Editing a minibinder against ribosomal protein uL22

The target is bacterial uL22, a protein of the large ribosomal subunit, shown here as a sequence that may cover only one domain.

Target sequence: MRKNEADAFSVLRYARVSPKKLLFVVKDLQGKNALEVLEKLKFVRRKSARYLEKVIRSAIANAEHNKNIPADQLFIKSIVIGRGPMYKRWKPAAYGRATPIRRRTSHIFVYLERRLPE

Starting binder, 65 residues: SEEEKIFEKLFDEFLDIVDEYQKTKDLKKYKKDSEKFLKKIKNKDDRDFLRTQYEKLLEIFKSQQ

The two are predicted to dock like this:
């Protein structure tokens, strides 16, 4: 029986936010209605929330397009955070010089499932 | 960190297979390429993690056929 498998997914590759920062936001989102999660995320003042909104909206659109599932019936099955490659940045240093720094990226998987109303 | 870099490349390779499926909708190719890719992964934890994602996506892709 495959009853617990997701009905839709989306992935956002190369998000310029660290996995740790995403995990702090993600832990309270699983199992919840996807549209309600989007409303909650609007008030979260973190870059990670913007990336999560983007990938959740994409997963909802995929479910509507591919399976004709109404958005209000979609719930977050799981969110998987993968480590992405680092990228280089330069930050200002003394005397007009710049210092190289490395920043982490993430891949964000969102799995949605349909739950019918009682 | 060398282990981290290896996994980052593996994850990107798997996502390339997923992107190819989304373009072509060729489920047989997705299965073939994914199984071949998973066999080449030496680290057990990396292989198990990616196999889990492969299987979840396979069920979704089957339901789209």
């Amino acid at each position: 029986m495959r009853k617990n498998e997701a009905d839709a997914f989306s992935v956002l590759r190369y998000a310029r936010v660290s996995p740790k920062k995403l995990l702090f936001v993600v832990k309270d989102l699983q199992g919840k209605n996807a549209l309600e999660v989007l409303e909650k995320l609007k008030f979260v003042r973190r870059k990670s929330a913007r990336y999560l909104e983007k990938v959740i909206r994409s997963a909802i659109a995929n479910a509507e397009h591919n399976k004709n599932i109404p958005a209000d019936q979609l719930f977050i099955k799981s969110i998987v955070i993968g480590r992405g490659p680092m990228y280089k940045r330069w930050k200002p240093a003394a005397y007009g010089r710049a210092t190289p720094i490395r920043r982490r990226t993430s891949h964000i998987f969102v799995y949605l499932e349909r739950r019918l109303p009682e | 960190s060398e282990e981290e870099k290896i996994f980052e490349k593996l994850f990107d390779e798997f996502l390339d297979i997923v992107d190819e499926y989304q373009k072509t909708k060729d489920l047989k190719k997705y299965k073939k390429d994914s199984e071949k890719f998973l066999k080449k992964i030496k680290n057990k934890d990396d292989r198990d993690f990616l196999r889990t994602q492969y299987e979840k996506l396979l069920e979704i892709f089957k339901s789209q056929q």

The site lies mostly on the target's strands, where Phe9, Val80, Phe109 and Tyr111 offer a hydrophobic surface, with charged residues such as Glu5, Arg13 and Arg83 nearby. The binder meets it with helices 1 and 3. Each design is made from, and compared with, the best one so far, called the parent. All structures and outcomes here come from computation, with nothing measured at the bench.

1. What does I60W do in the binder's helix 3? Prediction: The edit is computed to be strongly unfavorable. In the parent, Ile60 rests against the target's Ala6, Phe9 and Tyr111, while the tryptophan design cannot be placed reliably on the target. A double ring is probably too bulky for this spot. The parent stays.

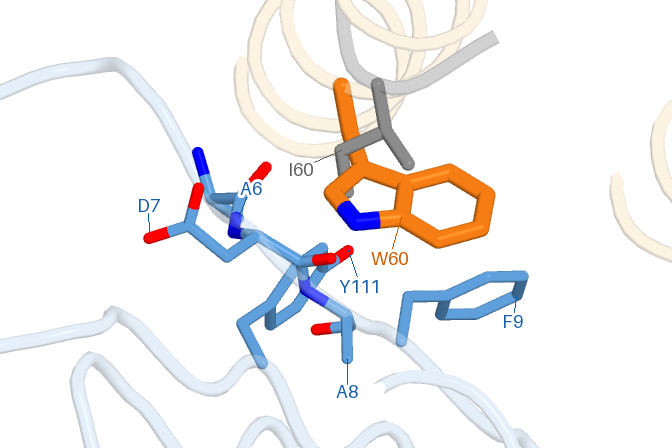
I60W is shown with the old side chain in gray, the new one in orange, and target residues including Ala6, Phe9 and Tyr111 in blue. Only one of the repeated predictions is pictured each time, with dashes for its possible hydrogen bonds; the discussion ignores those that don't recur across predictions.

2. How does the binder fare with E8W in helix 1 and E59N in helix 3? Prediction: Together they are computed to be unfavorable, and neither is kept. The parent's Glu8 lies against target Arg83 and Gly84, and its Glu59 against target Glu5. Trading an acid for a large ring beside an arginine may be costly, but the new pose is uncertain and either edit could be responsible.

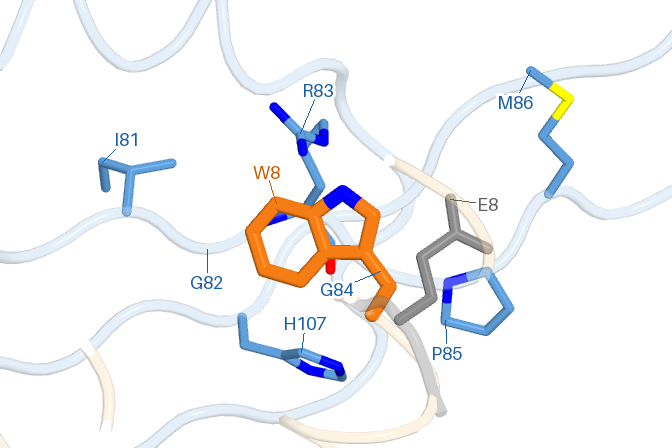
E8W is overlaid on the parent's pose near target Arg83, Gly84 and Pro85.

3. What comes of I60Y? Prediction: This design is computed to be unfavorable, so Ile60 remains. No dependable pose shows tyrosine taking over the packing on target Ala6, Phe9 and Tyr111. Taken with the tryptophan result, this suggests that the position suits a compact aliphatic side chain better than a large aromatic one.

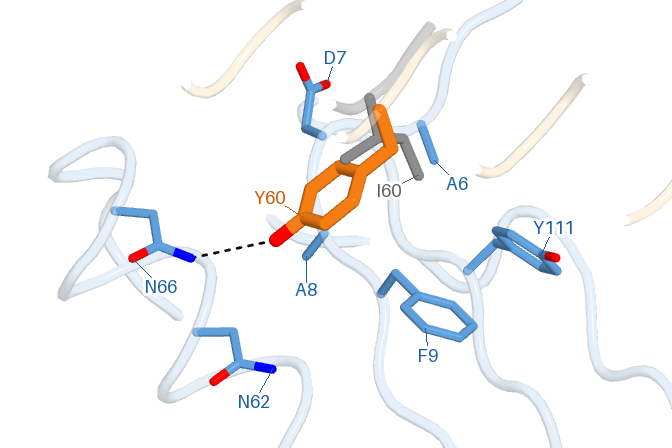
I60Y appears among target Ala6, Phe9, Asn66 and Tyr111.

4. What if L15Q in helix 1 is paired with Q53Y in helix 3? Prediction: The pair is computed to be unfavorable and is dropped. Binder Leu15 packs against target Arg13, His107 and Phe109, and binder Gln53 hydrogen-bonds to target Tyr111. The design's placement is unclear, though it plausibly loses hydrophobic packing, the hydrogen bond, or both.

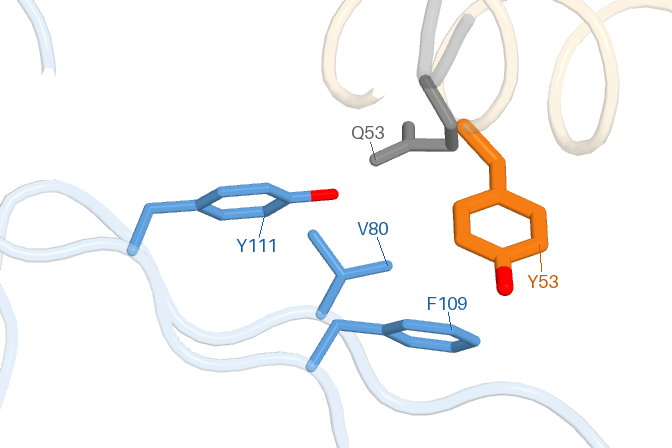
Q53Y is drawn with target Val80, Phe109 and Tyr111.

5. How do T52K and Q64E, both in helix 3, affect the design? Prediction: They are computed to be favorable, giving a new parent. Where Gln64 only grazes target Asn66, Glu64 forms a hydrogen bond with it, a natural role for a carboxylate facing an amide. Binder position 52 makes no lasting target contact before or after, and binder Ile60 loses touch with target Phe9. The new bond may explain the gain, although the two edits are not tested apart.

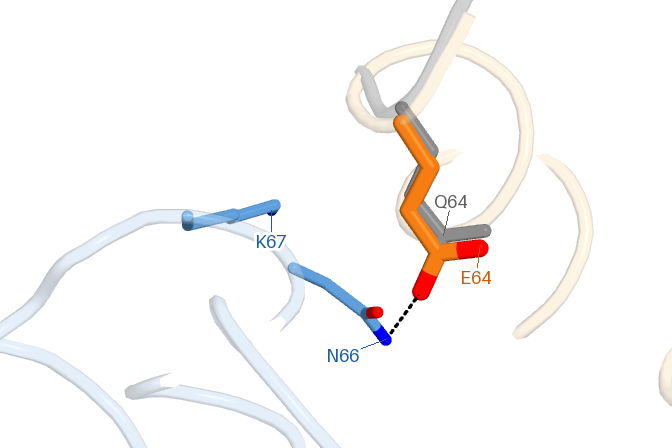
Q64E sits beside target Asn66 and Lys67.

6. What follows from D16G in helix 1 together with E59R? Prediction: The combination is computed to be unfavorable, and the parent stands. Binder Arg59 turns a like-charge encounter with target Glu5 into a salt bridge, and binder Ile60 regains target Phe9. Gly16, however, only brushes target Arg13, with which Asp16 forms a salt bridge. That loss, or glycine's tendency to loosen a helix, may outweigh the new contacts.

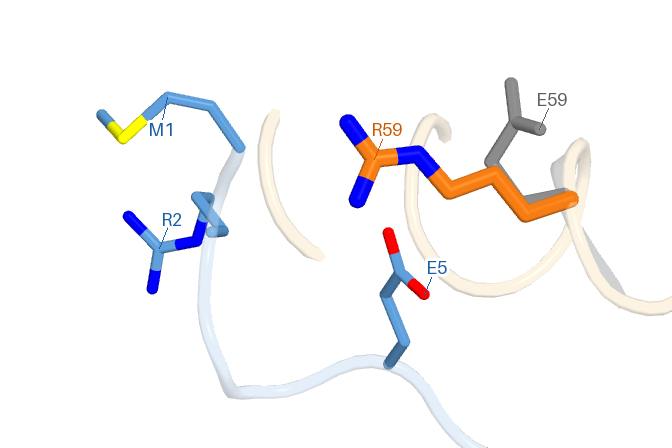
E59R is shown near target Met1, Arg2 and Glu5.

7. What happens with Q53Y and L57I, a turn apart in helix 3? Prediction: The result is computed to be highly unfavorable, and the design is set aside. In the parent, Gln53 touches target Val80 and hydrogen-bonds to Tyr111, while Leu57 leans on target Phe9 and Tyr111. No trustworthy pose emerges. Q53Y now features in two losing designs, which casts suspicion on it without isolating it.

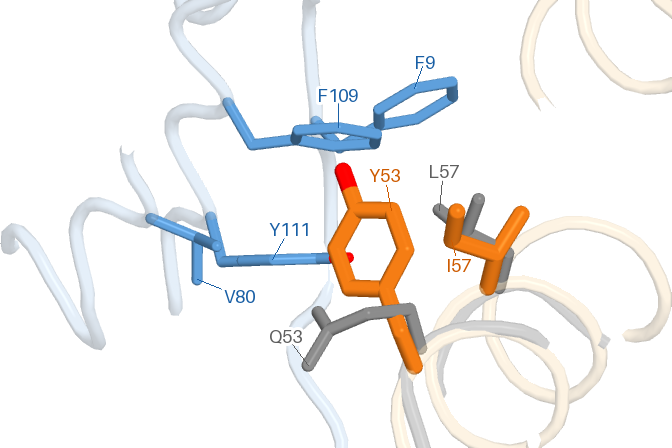
Q53Y and L57I are superimposed on the parent's pose with target Phe9, Val80, Phe109 and Tyr111.

8. How does D16E with L57K compare? Prediction: It is computed to be strongly unfavorable, leaving the parent unchanged. Binder Asp16 pairs with target Arg13, and binder Leu57 covers target Phe9 and Tyr111, but their replacements cannot be located with confidence. Since glutamate preserves the negative charge, a charged lysine on the aromatic patch seems the likelier problem.

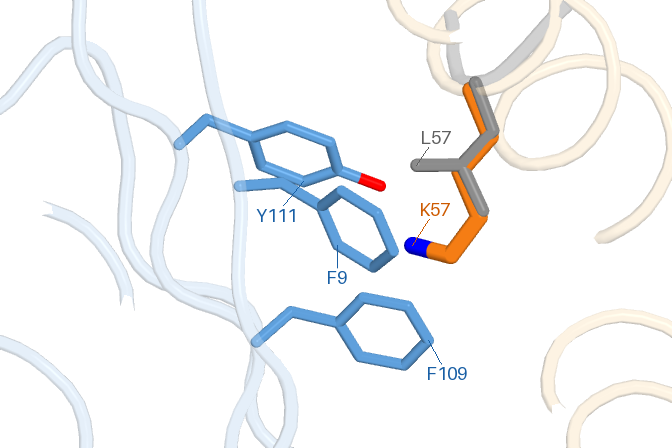
L57K is laid onto the parent's pose beside target Phe9, Phe109 and Tyr111.

9. What is the effect of E4L and E8S, early in helix 1? Prediction: These edits are computed to be unfavorable and are discarded. In the current parent, both glutamates form salt bridges with target Arg104, and Glu8 also contacts target Arg83. The new arrangement is uncertain, but removing two acids presumably weakens the attraction to this basic patch.

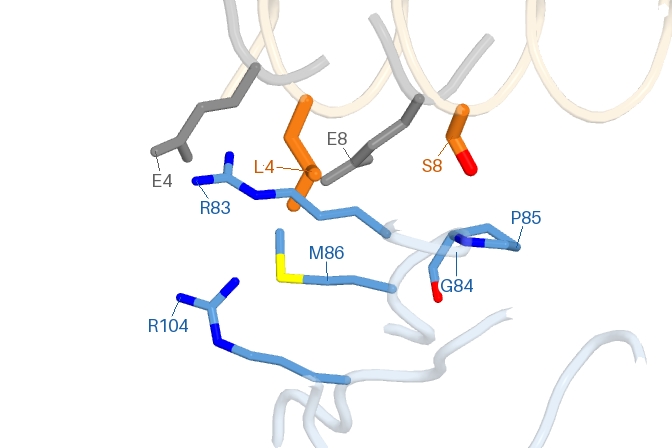
E4L and E8S appear with target Arg83, Pro85 and Arg104.

10. Where does D12S in helix 1, combined with L57Y, lead? Prediction: The design is computed to be very unfavorable and goes no further. Binder Asp12 makes a salt bridge and a backbone hydrogen bond with target Arg13, and both packs against and hydrogen-bonds to target Tyr14. Serine probably cannot sustain that network, and tyrosine may crowd the space Leu57 fills against target Phe9 and Tyr111. With no reliable pose, both explanations stay open.

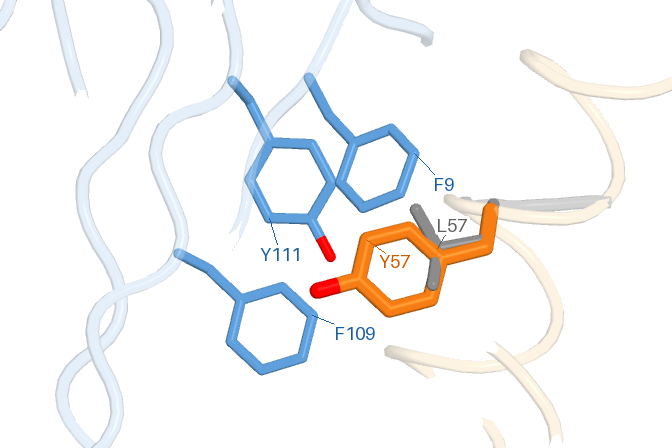
L57Y is overlaid on the parent's pose among target Phe9, Phe109 and Tyr111.

11. What do L57I and E59N do together? Prediction: This pairing is computed to be favorable and becomes the parent. Binder Asn59 packs against and hydrogen-bonds to target Glu5, probably relieving the repulsion felt by Glu59. Binder Ile57 keeps target Phe9 but gives up Tyr111. Elsewhere, binder Ile60 recovers Phe9, and binder Glu4 loses its salt bridge with target Arg104. Each edit also appears in a losing design, so those losses may owe more to their partners, E8W and Q53Y.

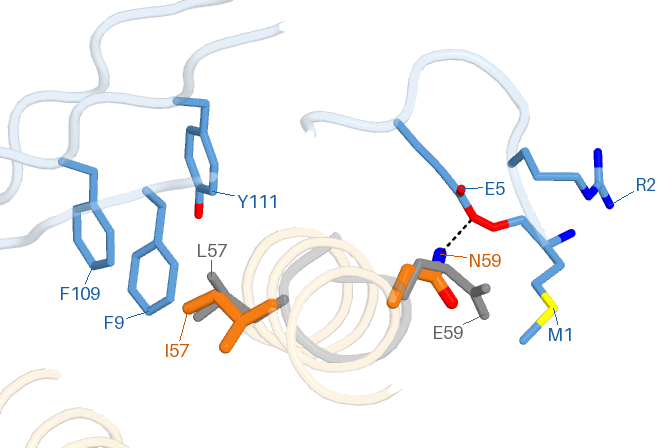
L57I and E59N are drawn with target Glu5, Phe9, Phe109 and Tyr111.

12. What about F11L alone, in helix 1? Prediction: The swap is computed to be strongly unfavorable, so Phe11 stays. Its ring lies against target Gly82, His107 and Phe109, whereas the leucine design finds no convincing placement. Glycine leaves the strand's surface open, and a broad, flat ring likely covers it in a way that a smaller, branched side chain cannot.

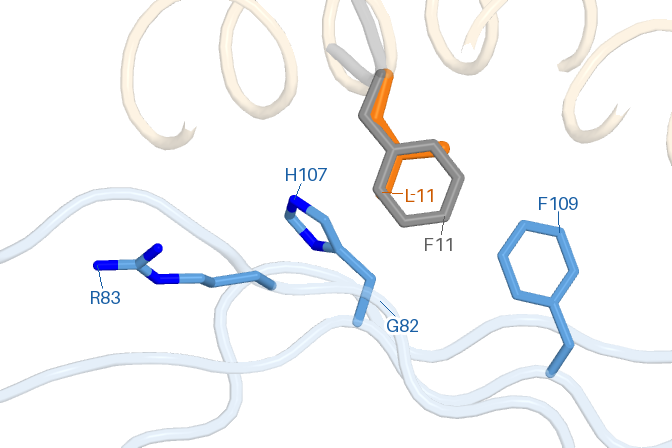
F11L is set onto the parent's pose near target Gly82, His107 and Phe109.

13. How does the design respond to E8D plus K42P, in a binder loop? Prediction: The two are computed to be favorable, and both carry forward. Glu8 touches target Gly84, while the shorter Asp8, still acidic, touches Pro85. Binder Phe7 gains packing against target Arg83, and binder Leu15 a backbone hydrogen bond with target Arg13. Neither Lys42 nor Pro42 consistently reaches the target, though proline may stiffen the loop. The credit cannot be divided between them.

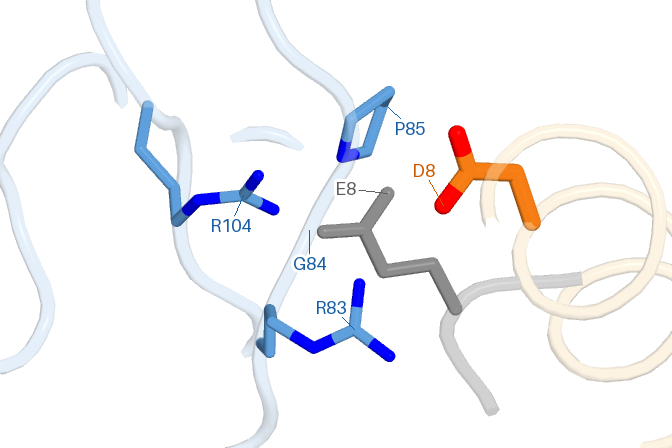
E8D is shown beside target Arg83, Gly84, Pro85 and Arg104.

14. What results from D19Q in helix 1 and F49Y in helix 3? Prediction: The outcome is computed to be highly unfavorable, and the parent is retained. Binder Asp19 forms a salt bridge with target Arg13, and binder Phe49 nestles against target Val80, Gly82 and Phe109. The edited complex is too uncertain to read, but glutamine removes a charge and tyrosine brings a hydroxyl to a nonpolar surface. Either could hurt.

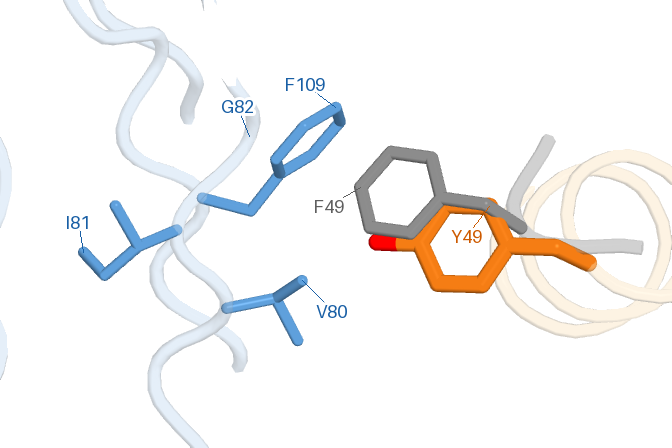
F49Y appears with target Val80, Ile81, Gly82 and Phe109.

15. What if helix 3 carries N59I and S63F? Prediction: That design is computed to be strongly unfavorable and is not kept. The parent's Asn59 and Ser63 hydrogen-bond to target Glu5 and Lys67, respectively. Hydrophobic side chains cannot offer such bonds to these charged partners, which may be why no clear pose forms.

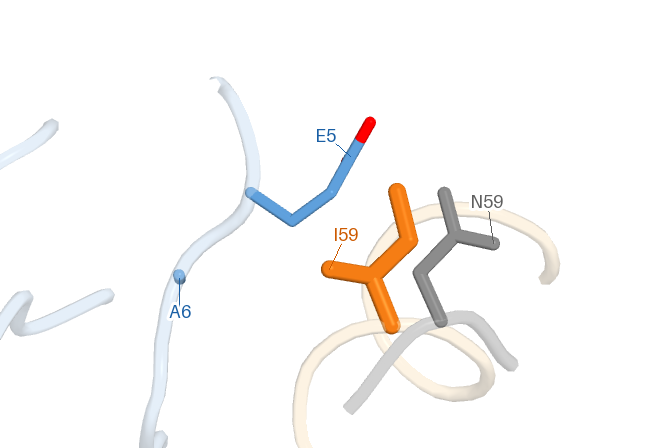
N59I is superimposed on the parent's pose next to target Glu5 and Ala6.

16. What does F7E change in helix 1? Prediction: The edit is computed to be favorable and joins the parent. Like Phe7, Glu7 lies against target Arg83, but it also forms a salt bridge with it. As the only edit, it earns the credit, most likely because it adds a complementary charge while preserving the packing.

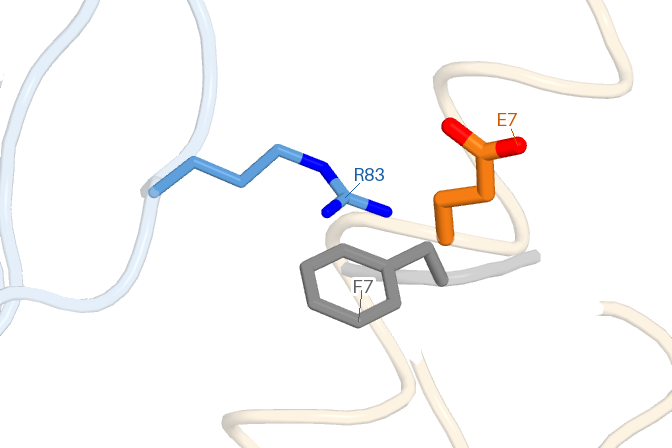
F7E is drawn beside target Arg83.

17. How do K28E and K36E in helix 2 turn out? Prediction: The two charge reversals are computed to be very unfavorable and are left out. Neither lysine has a stable contact with the target, and the design has no reliable pose, so contacts do not explain the result. An effect on the binder's own fold is one possibility.

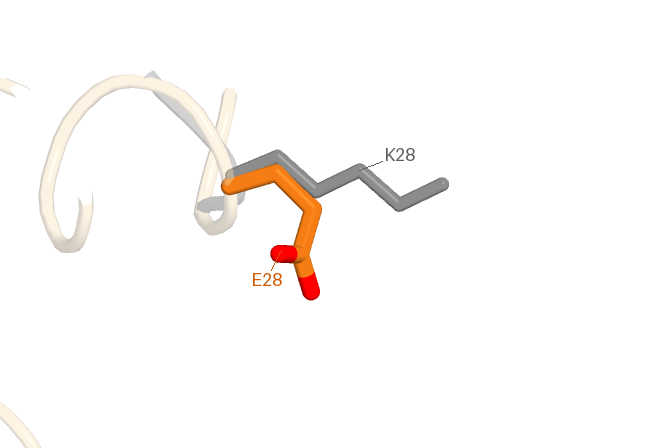
K28E is laid onto the parent's pose, with no target residue close enough to draw.

The best overall is design 16, which carries F7E, E8D, K42P, T52K, L57I, E59N and Q64E. It is computed to be far more favorable than the start, and its interface is predicted with confidence.

Final sequence: SEEEKIEDKLFDEFLDIVDEYQKTKDLKKYKKDSEKFLKKIPNKDDRDFLRKQYEKILNIFKSEQ

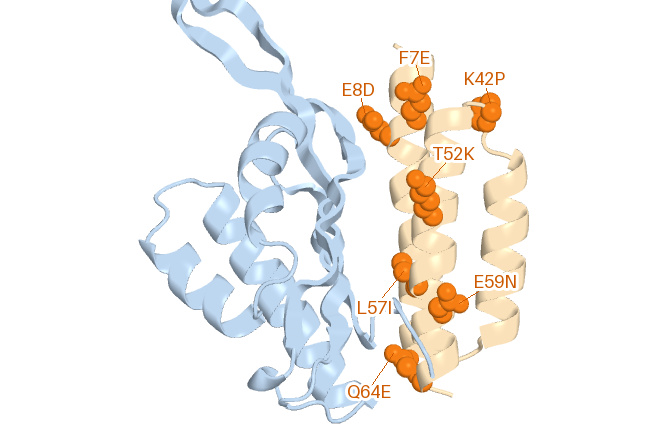
The whole final complex shows the target in pale blue and the binder in pale orange, with side chains that differ from the start as orange spheres.

Against this target, the predictions favor a closely fitted hydrophobic center. The binder's Phe11 and Phe49 cover the strand around target Gly82, its Leu15 meets target Val11 and Phe109, and its Val18, Ile57, Ile60 and Phe61 gather around target Phe9. Single edits give the clearest guidance: position 11 prefers phenylalanine to leucine, and position 60 prefers isoleucine to large aromatics.

Around that center, they favor acids along helix 1 to meet the target's arginines: binder Asp12, Asp16 and Asp19 for Arg13, Glu7 for Arg83, Asp8 for Arg104, and Glu4 for Arg102. On helix 3 they favor hydrogen-bonding side chains, with binder Gln53, Asn59, Ser63 and Glu64 facing target Tyr111, Glu5, Lys67 and Asn66, respectively.

On the weaker evidence of paired edits, the predictions argue against stripping those acids from helix 1, placing tyrosine at binder positions 49, 53 or 57, putting lysine at 57, or making 59 and 63 hydrophobic. They also favor keeping the binder's Lys28 and Lys36, even though these lie away from the interface.